# Editing an antibody Fv against a SAP domain-containing protein

Target, a SAP domain-containing protein from unclassified Candidatus Nanohaloarchaea: MSLERIKELQQKLDIDDVGQKRYLMYRIFEEVLEEIHEEVPEPENRVKKLQEGNGYPYKLAQDFLTESSTMKKREKLDKMIDYLE

Starting Fv: VH: DVQLQESGPSLVKPSQTLSLTCSVTGDVIEVRFLSWIRKFPGNRLEYMGFVSNKGNTYYNPSLKSRISITRDTSKNQYYLDLNSVTTEDTATYYCANRRLDYWGQGTLVTVSA VL: DIVLTQSPATLSVTPGNSVSLSCRASQSVLMFLHWYQQKSHESPRLLIKYAQLLLSGIPSRFSGSGSGTDFTLSINSVETEDFGMYFCQQAYGFLLTFGGGTKLEIK

The two are predicted to dock like this:
């Protein structure tokens, strides 16, 4: 199950190397986005609903992408994962 | 690593259905969504749509009346059917994952009488 | 549809010089803009994700910048293997769209 895989990767974020940690966060971020896209119903309505209001799931993703602090990036990634739960 | 490979006819007559297969080998879990993209003469790229491993589909609205993307999970194969083709459908067709970081080699399909 | 307009259509450059390629979106795509290189008879190669994230294995002479509607791909000190087509692609909407491309060729 993709959520279980995401949780497994999330547990691996306790590493000291900031570069490796940030790389893994991007890997997890992409897995979360794919899961969000799979959860969206009915193709045409999915596209319209996701784009309305600047696309709420994409707002969460934008917060992650624009955050420069590694610690705060982790917090934003956790919020994205919580969206799937 | 994952490999994707397109296969199918290289020549299709107008009004027929263009049918292509994408075969996925290697680390197949890296492909949760299978996308089709085509490149027209003149280097214009067009995203055609996807099918997910759960069977969800998305089609480019410009193609929705003519396109079908399906899968056979037992064979790790994905299929593109494009109905009622014209010469304007002549293009190189690629399969790729949704992130577009794994691509097949592409297959040229010519639509000609 | 989100339209991506790339300019210039063709860019002639002598190896060793630096270039910048432009991509403009018809509406904001935030940072969901990617860059590809495609050489003759090859599949597209992803260079940069999310406007500025350089992929592993891509030379550091490549860089990306911008957000919203204006994006730039820069190549410092162009090398002969860099010639080919460059495409931008947005991933903000479910309908992924590509720019018309910039051909980078030897002067």
């Amino acid at each position: 199950m993709s959520l279980e895989r995401i949780k497994e990767l999330q547990q691996k974020l306790d590493i000291d190397d900031v570069g490796q940690k940030r790389y893994l966060m991007y890997r997890i971020f992409e897995e979360v986005l794919e899961e969000i896209h799979e959860e969206v119903p009915e193709p045409e309505n999915r596209v319209k609903k996701l784009q309305e209001g600047n696309g709420y799931p994409y707002k969460l993703a934008q917060d992650f992408l624009t955050e420069s602090s590694t610690m705060k990036k982790r917090e934003k990634l956790d919020k994205m994962i919580d969206y799937l739960e | 690593d994952v490999q994707l490979q397109e296969s199918g006819p290289s020549l299709v007559k107008p009004s027929q259905t263009l049918s292509l297969t994408c075969s996925v080998t290697g680390d197949v879990i890296e492909v949760r969504f299978l996308s089709w993209i085509r490149k027209f003469p003149g280097n214009r790229l067009e995203y055609m749509g996807f099918v997910s491993n759960k069977g969800n589909t998305y089609y480019n609205p410009s193609l929705k009346s003519r396109i079908s993307i399906t899968r056979d999970t037992s064979k790790n194969q994905y299929y593109l059917d494009l109905n009622s083709v014209t010469t304007e459908d002549t293009a190189t067709y690629y399969c790729a994952n949704r992130r577009l970081d794994y691509w097949g080699q592409g297959t040229l399909v010519t639509v000609s009488a | 549809d989100i339209v991506l307009t790339q300019s210039p259509a063709t860019l002639s450059v002598t190896p060793g010089n630096s270039v910048s390629l432009s991509c403009r979106a018809s509406q904001s795509v935030l940072m969901f803009l990617h860059w590809y290189q495609q050489k003759s008879h090859e599949s597209p190669r992803l260079l940069i994700k999310y406007a500025q994230l350089l992929l592993s294995g891509i030379p550091s002479r490549f860089s990306g910048s911008g957000s919203g509607t204006d994006f730039t791909l820069s190549i410092n000190s162009v090398e002969t293997e860099d010639f080919g087509m460059y495409f931008c692609q947005q991933a903000y909407g479910f309908l992924l769209t590509f720019g018309g491309g910039t051909k980078l060729e030897i002067k």

The site is helical. The heavy chain faces an acidic stretch, including target Glu31, Glu34, Glu35 and Glu38, while the light chain covers more hydrophobic ground around Tyr26, Phe29, Val47 and Leu65. Binder residues carry H: or L: for heavy or light, and target residues have no prefix. Numbering is sequential along each chain.

All structures and binding changes here are computed, not measured in the lab. Each mutant is made from, and compared with, the template, the best design so far.

## L:M31A

What is the net effect of L:M31A on binding?

Prediction: No appreciable effect, so the template stays.

L:Met31 rests against Leu65. Alanine gives that up but forms a backbone hydrogen bond to Gln62. With other contacts both gained and lost, the changes may cancel.

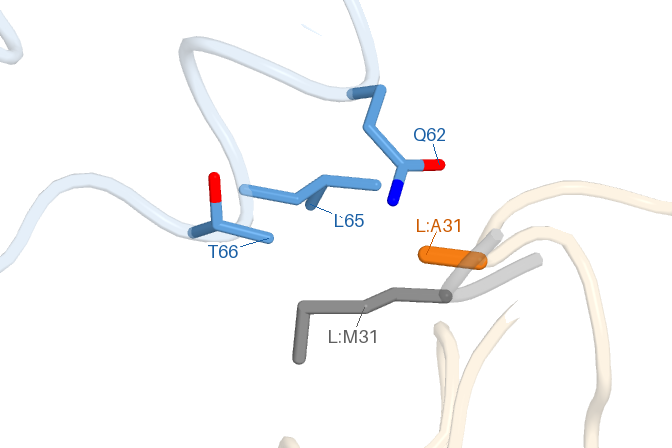
L:M31A beside Gln62, Leu65 and Thr66, with the old side chain gray, the new one orange and target residues blue. Only one of the repeated predictions is pictured each time, with dashes for its possible hydrogen bonds; the description keeps to bonds found in a majority of the models.

## L:M31S, L:F32L and L:F94P

How do L:M31S, L:F32L and L:F94P change affinity?

Prediction: They probably lower it, and are dropped.

L:Ser31 only grazes Leu65, L:Leu32 keeps Leu65 but loses Ala61, and L:Pro94 trades His37 and Arg46 for Glu44. The binder shifts. Reduced packing may be the cost, though no single edit can be blamed.

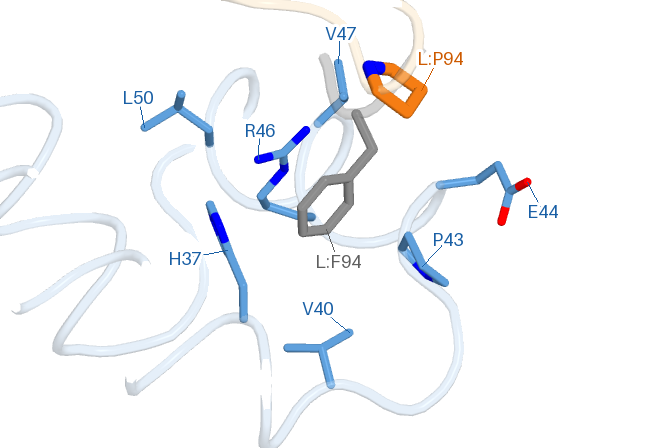
L:F94P near His37, Glu44, Arg46 and Val47.

## H:F33H

Is binding stronger or weaker with H:F33H?

Prediction: Neither; about equal. The template stands.

H:Phe33 lies against Glu34, His37 and Glu38. Histidine contacts only Glu38 but hydrogen-bonds to it, plausibly making up for the lost packing.

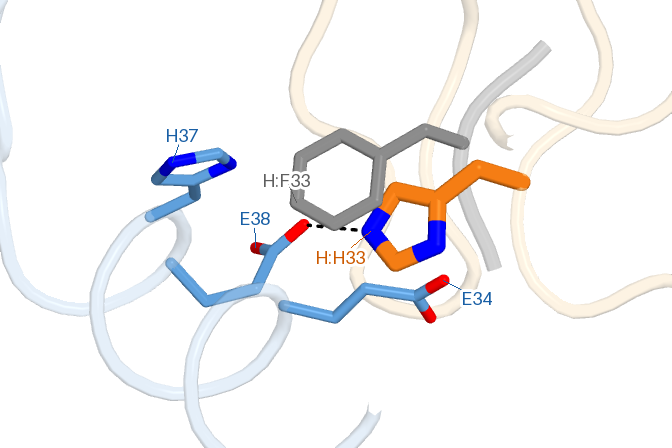
H:F33H facing Glu34, His37 and Glu38.

## H:R32N

With H:R32N, is binding tightened or loosened?

Prediction: Seemingly neither, and arginine stays.

Salt bridges to Glu31 and Glu35 give way to a hydrogen bond with Glu34. Surface charge pairs compete with water, which may explain why a neutral polar residue does about as well.

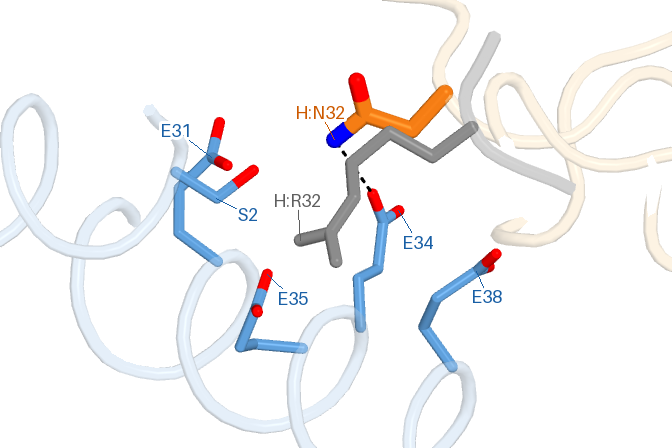
H:R32N beside Glu31, Glu34 and Glu35.

## L:Y92I

How does L:Y92I alter recognition of the target?

Prediction: Recognition improves, and this mutant becomes the template.

In CDR-L3, L:Tyr92 leans on Tyr58, whereas isoleucine settles against Val47 and Leu50 as the binder repositions. A compact, branched side chain seems to suit this aliphatic patch. In the new pose, L:Gln27 and L:Ser28 hydrogen-bond to Gln51, and H:Lys54 forms a salt bridge with Glu38, which loses its hydrogen bond from H:Ser52.

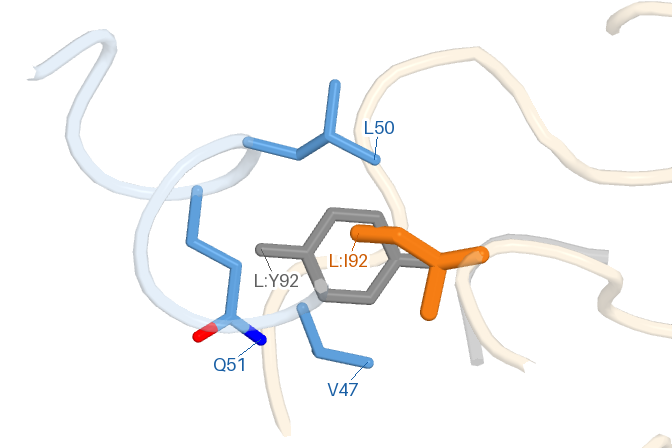
L:Y92I near Val47, Leu50 and Gln51, with the old binder laid onto the new pose.

## L:S28T, L:L30F and L:F32L

Up, down or flat: where do L:S28T, L:L30F and L:F32L take binding?

Prediction: Down. The template is kept.

L:Thr28 lacks serine's backbone bond to Gln51. L:Phe30 leaves Leu50 and Gln51 for the surface around Tyr58, and L:Leu32 also moves to Tyr58, abandoning Phe29, Leu33, Leu50 and Leu65. Together the edits appear to draw CDR-L1 off its hydrophobic patch as the pose changes.

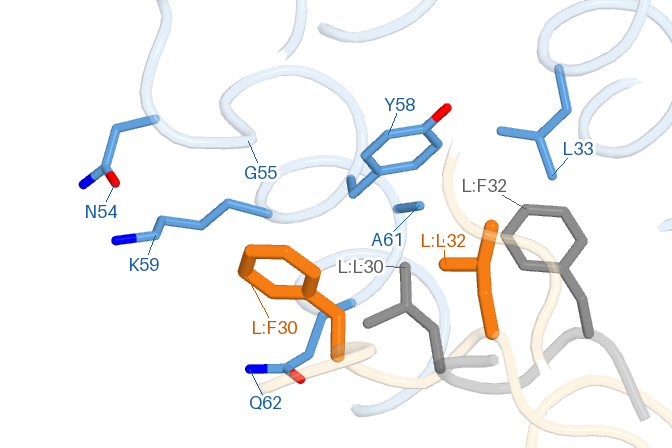
L:L30F and L:F32L with Leu33, Gly55, Tyr58, Lys59 and Gln62.

## L:L53F

What is the net effect of L:L53F?

Prediction: A net loss in binding, so leucine stays.

Phenylalanine keeps leucine's contacts with Tyr23 and Tyr26 and adds Arg22. The contacts do not explain the loss; touching more of the target need not help.

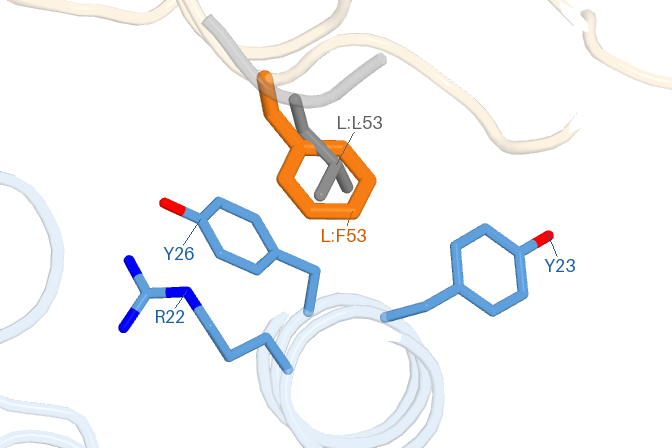
L:L53F beside Arg22, Tyr23 and Tyr26.

## H:R98Y and L:F32R

How do H:R98Y and L:F32R change affinity?

Prediction: They probably lower it greatly. Neither is kept.

H:Tyr98 forfeits arginine's salt bridge to Glu34. L:Arg32 still meets Phe29 and Leu65 but loses Leu33 and Leu50. Removing a charge from the acidic stretch and placing one among hydrophobic residues could both be costly.

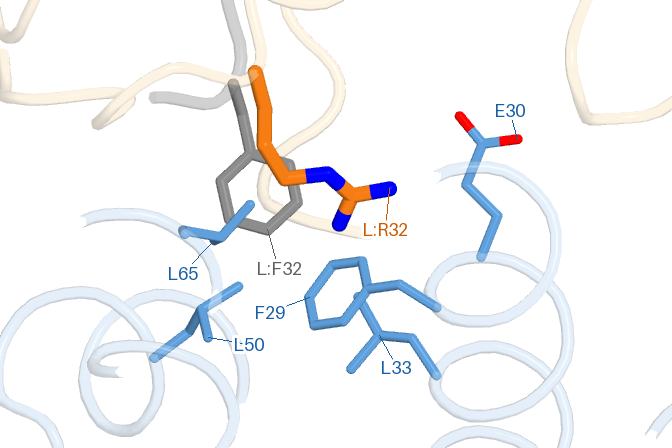
L:F32R among Phe29, Leu33, Leu50 and Leu65.

## H:F33H, L:F32L and L:L53F

Stronger or weaker: which describes binding with H:F33H, L:F32L and L:L53F?

Prediction: Weaker, so the template holds.

H:His33 scarcely reaches Glu34, L:Leu32 retains only Leu65, and L:Phe53 exchanges Tyr26 for Arg22. Since L:L53F is unfavorable alone, the loss cannot be pinned on the thinner packing of L:Leu32.

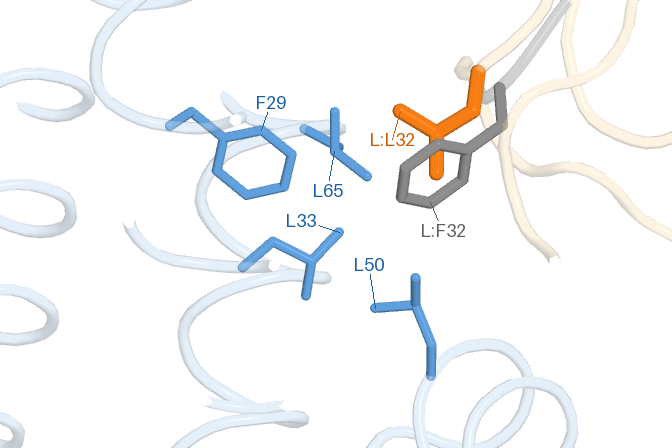
L:F32L with Phe29, Leu33, Leu50 and Leu65.

## L:F32M, L:G93S and L:F94Y

Do L:F32M, L:G93S and L:F94Y tighten or loosen binding?

Prediction: They tighten it, by the look of it. All three enter the template.

L:Phe94 sits against Pro43 and Arg46. Tyrosine, with its added hydroxyl, hydrogen-bonds to Glu34 and Arg46 and also lies against His37. L:Met32 keeps only Leu65, and L:Ser93, like glycine, just brushes Val47. The new hydrogen bonds are an attractive explanation, but the edits are not separated.

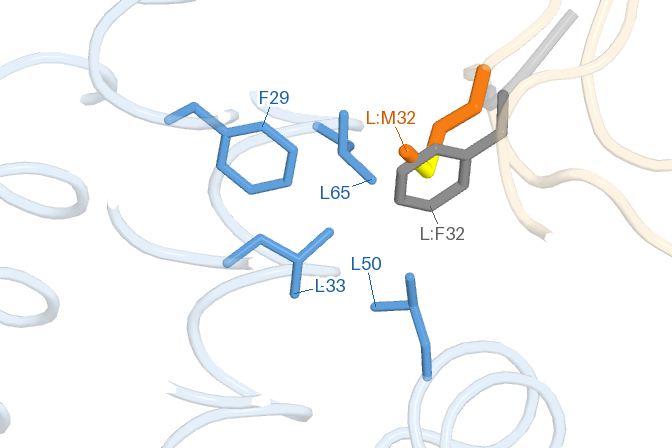
L:F32M beside Phe29, Leu33, Leu50 and Leu65.

## H:I29V, H:E30D and L:L30Y

How do H:I29V, H:E30D and L:L30Y alter recognition?

Prediction: Recognition worsens sharply, and the edits are discarded.

Neither H:Val29 nor H:Asp30 holds a steady contact, so the salt bridge from H:Glu30 to Arg27 is gone, perhaps because aspartate is shorter. L:Tyr30 leaves Leu50 and Leu65 for Gly55, Tyr58 and Lys59, and the shifted binder loses hydrogen bonds to Gln51. This echoes L:Phe30, suggesting that a ring here displaces the loop.

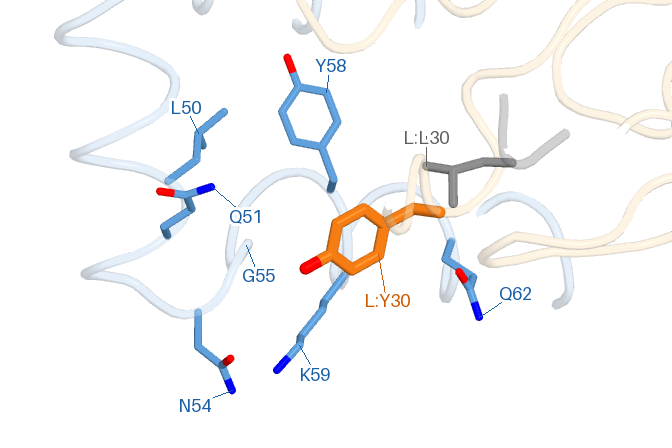
L:L30Y with Leu50, Gln51, Gly55, Tyr58 and Lys59.

## H:R32W

Does binding go up, go down or stay flat with H:R32W?

Prediction: Flat. The template is unchanged.

H:Arg32 pairs with Glu31 but sits near the like-charged Arg5. Tryptophan removes both attraction and repulsion and rests on Glu31 and Glu34. As with asparagine, the position seems tolerant.

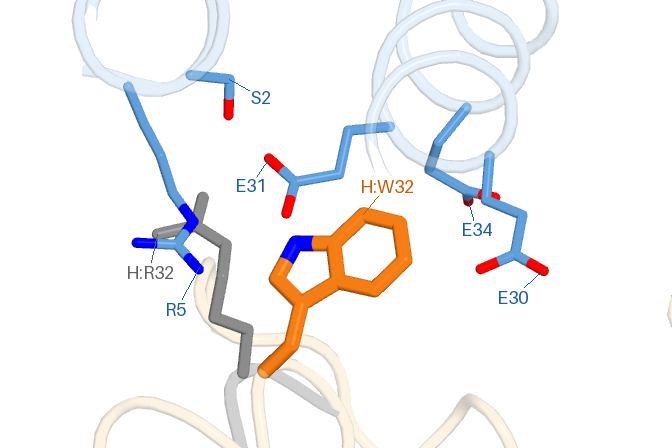
H:R32W near Arg5, Glu31 and Glu34.

## L:Y50L and L:I92T

What is the net effect of L:Y50L with L:I92T?

Prediction: A large net loss in binding. Both are dropped.

The mutant cannot be placed reliably on the target, so its contacts are unknown. In the template, L:Tyr50 touches Tyr26, Phe29 and Leu65 and hydrogen-bonds to Glu30, which a leucine side chain cannot do. Threonine brings polarity where L:Ile92 meets Val47 and Leu50. Either could matter.

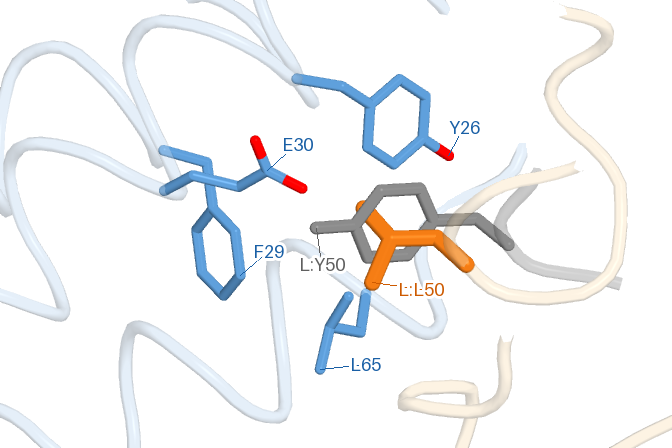
L:Y50L with Tyr26, Phe29, Glu30 and Leu65.

## L:L30E, L:A91N and L:I92Q

How do L:L30E, L:A91N and L:I92Q change affinity?

Prediction: They probably lower it steeply, and the template remains.

Again no trustworthy pose emerges. L:Leu30 and L:Ile92 together cover Val47, Leu50 and Leu65, a surface that presumably suits charged or polar replacements poorly. L:Ala91 has no stable target contact, though replacing it could disturb the loop.

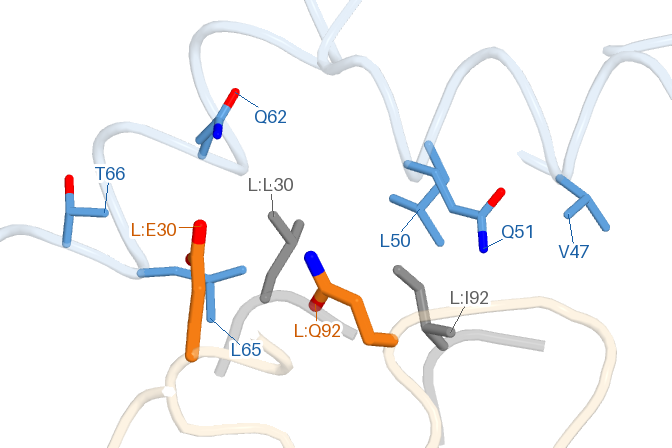
L:L30E and L:I92Q with Val47, Leu50, Gln51 and Leu65.

## H:R99G and L:S28T

Is binding stronger or weaker with H:R99G and L:S28T?

Prediction: Stronger. Both edits join the template.

H:Arg99 forms a salt bridge with Glu30 but lies close to the positive Arg27; glycine engages neither. L:Thr28 keeps the backbone bond to Gln51 and adds packing against it. Relief of repulsion, the added packing or both may be responsible.

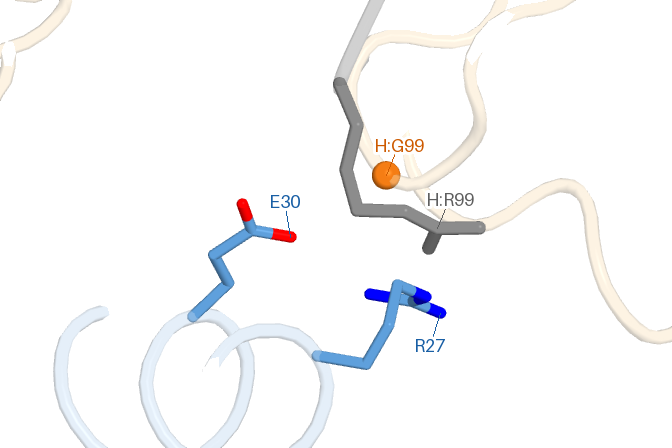
H:R99G beside Arg27 and Glu30.

## L:I92Y

With L:I92Y, is binding tightened or loosened?

Prediction: Greatly loosened, by the look of it. Isoleucine stays.

L:Ile92 nestles against Val47, Leu50 and Gln51, and restoring tyrosine leaves no dependable pose. The ring is probably too bulky for that spot. Single edits in both directions now favor isoleucine.

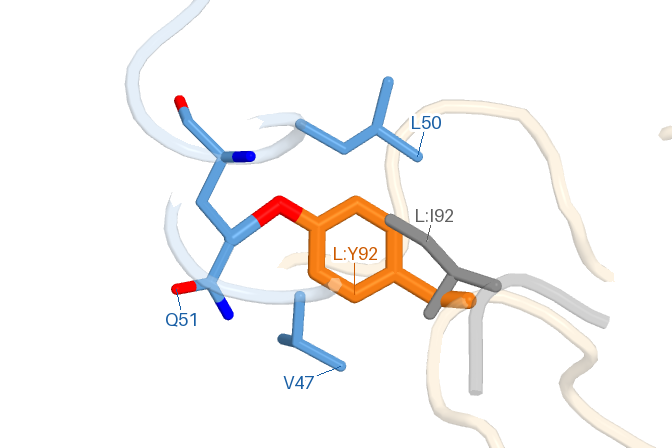
L:I92Y with Val47, Leu50 and Gln51.

## L:T28S and L:M32F

How do L:T28S and L:M32F alter recognition?

Prediction: Recognition worsens markedly, so neither is adopted.

L:Ser28 keeps the backbone bond to Gln51 but loses the packing. L:Phe32 regains Phe29, Leu33 and Leu50, while L:Tyr94 trades packing on His37 for Arg46. These contacts hardly explain so large a drop, and the two reversions cannot be told apart.

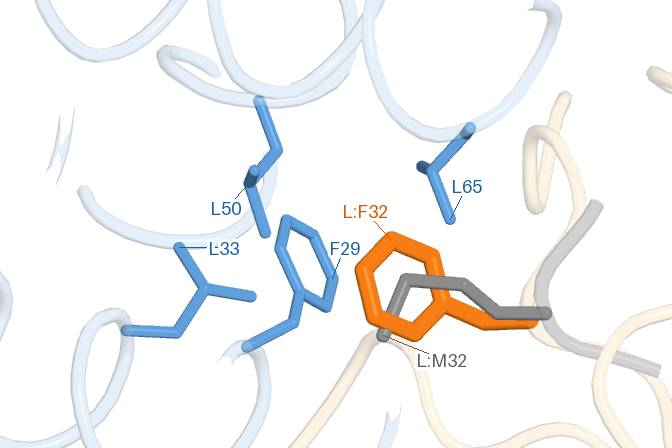
L:M32F among Phe29, Leu33, Leu50 and Leu65.

## H:G99E

Up, down or flat: how does H:G99E affect binding?

Prediction: Down, and glycine is retained.

Where glycine makes no lasting contact, glutamate puts a negative charge near Glu30. With Arg27 and Glu30 both nearby, either charge at this position meets its like, which may be why glycine fares well.

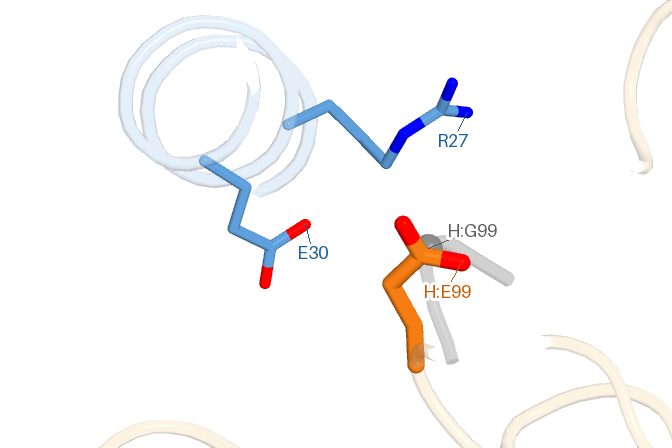
H:G99E near Arg27 and Glu30.

## The resulting design

The best design is the mutant that adds H:R99G and L:S28T to L:Y92I, L:F32M, L:G93S and L:F94Y. It is predicted to bind far better than the start, with a confidently modelled interface.

Final Fv: VH: DVQLQESGPSLVKPSQTLSLTCSVTGDVIEVRFLSWIRKFPGNRLEYMGFVSNKGNTYYNPSLKSRISITRDTSKNQYYLDLNSVTTEDTATYYCANRGLDYWGQGTLVTVSA VL: DIVLTQSPATLSVTPGNSVSLSCRASQTVLMMLHWYQQKSHESPRLLIKYAQLLLSGIPSRFSGSGSGTDFTLSINSVETEDFGMYFCQQAISYLLTFGGGTKLEIK

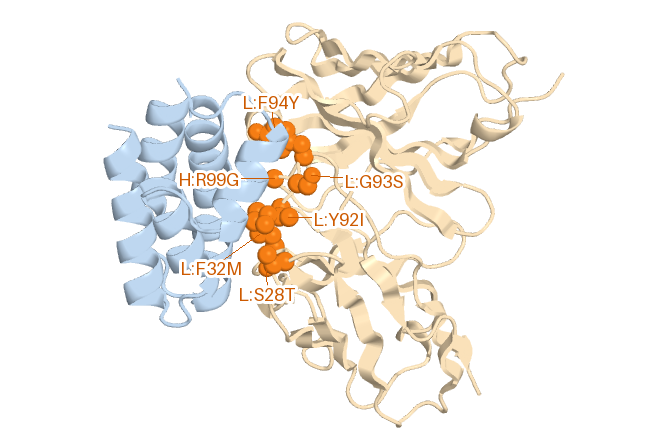
The whole final complex, with the target pale blue, the binder pale orange and side chains that differ from the start as orange spheres.

## What this target wants

The predictions favor aliphatic side chains over Val47, Leu50 and Leu65. L:Ile92 has the clearest support, while L:Leu30 and L:Met32 are backed by combined edits. So are L:Thr28 at Gln51 and the tyrosines that both pack and hydrogen-bond: L:Tyr50 at Glu30, and L:Tyr94 at Glu34, His37 and Arg46.

On the heavy chain, the favored design pairs H:Glu30 with Arg5 and Arg27, pairs H:Lys54 with Glu35 and Glu38, and keeps the small, uncharged H:Gly99. H:Arg32, H:Phe33 and L:Met31 tolerate the single replacements tried.

The predictions argue against tyrosine in place of L:Ile92, phenylalanine in place of L:Leu53 and glutamate in place of H:Gly99. Combined edits also caution against polar residues replacing L:Ile92, rings or acids replacing L:Leu30, and leucine, arginine or phenylalanine instead of L:Met32. Overall, they favor matching local shape and charge over simply adding contacts.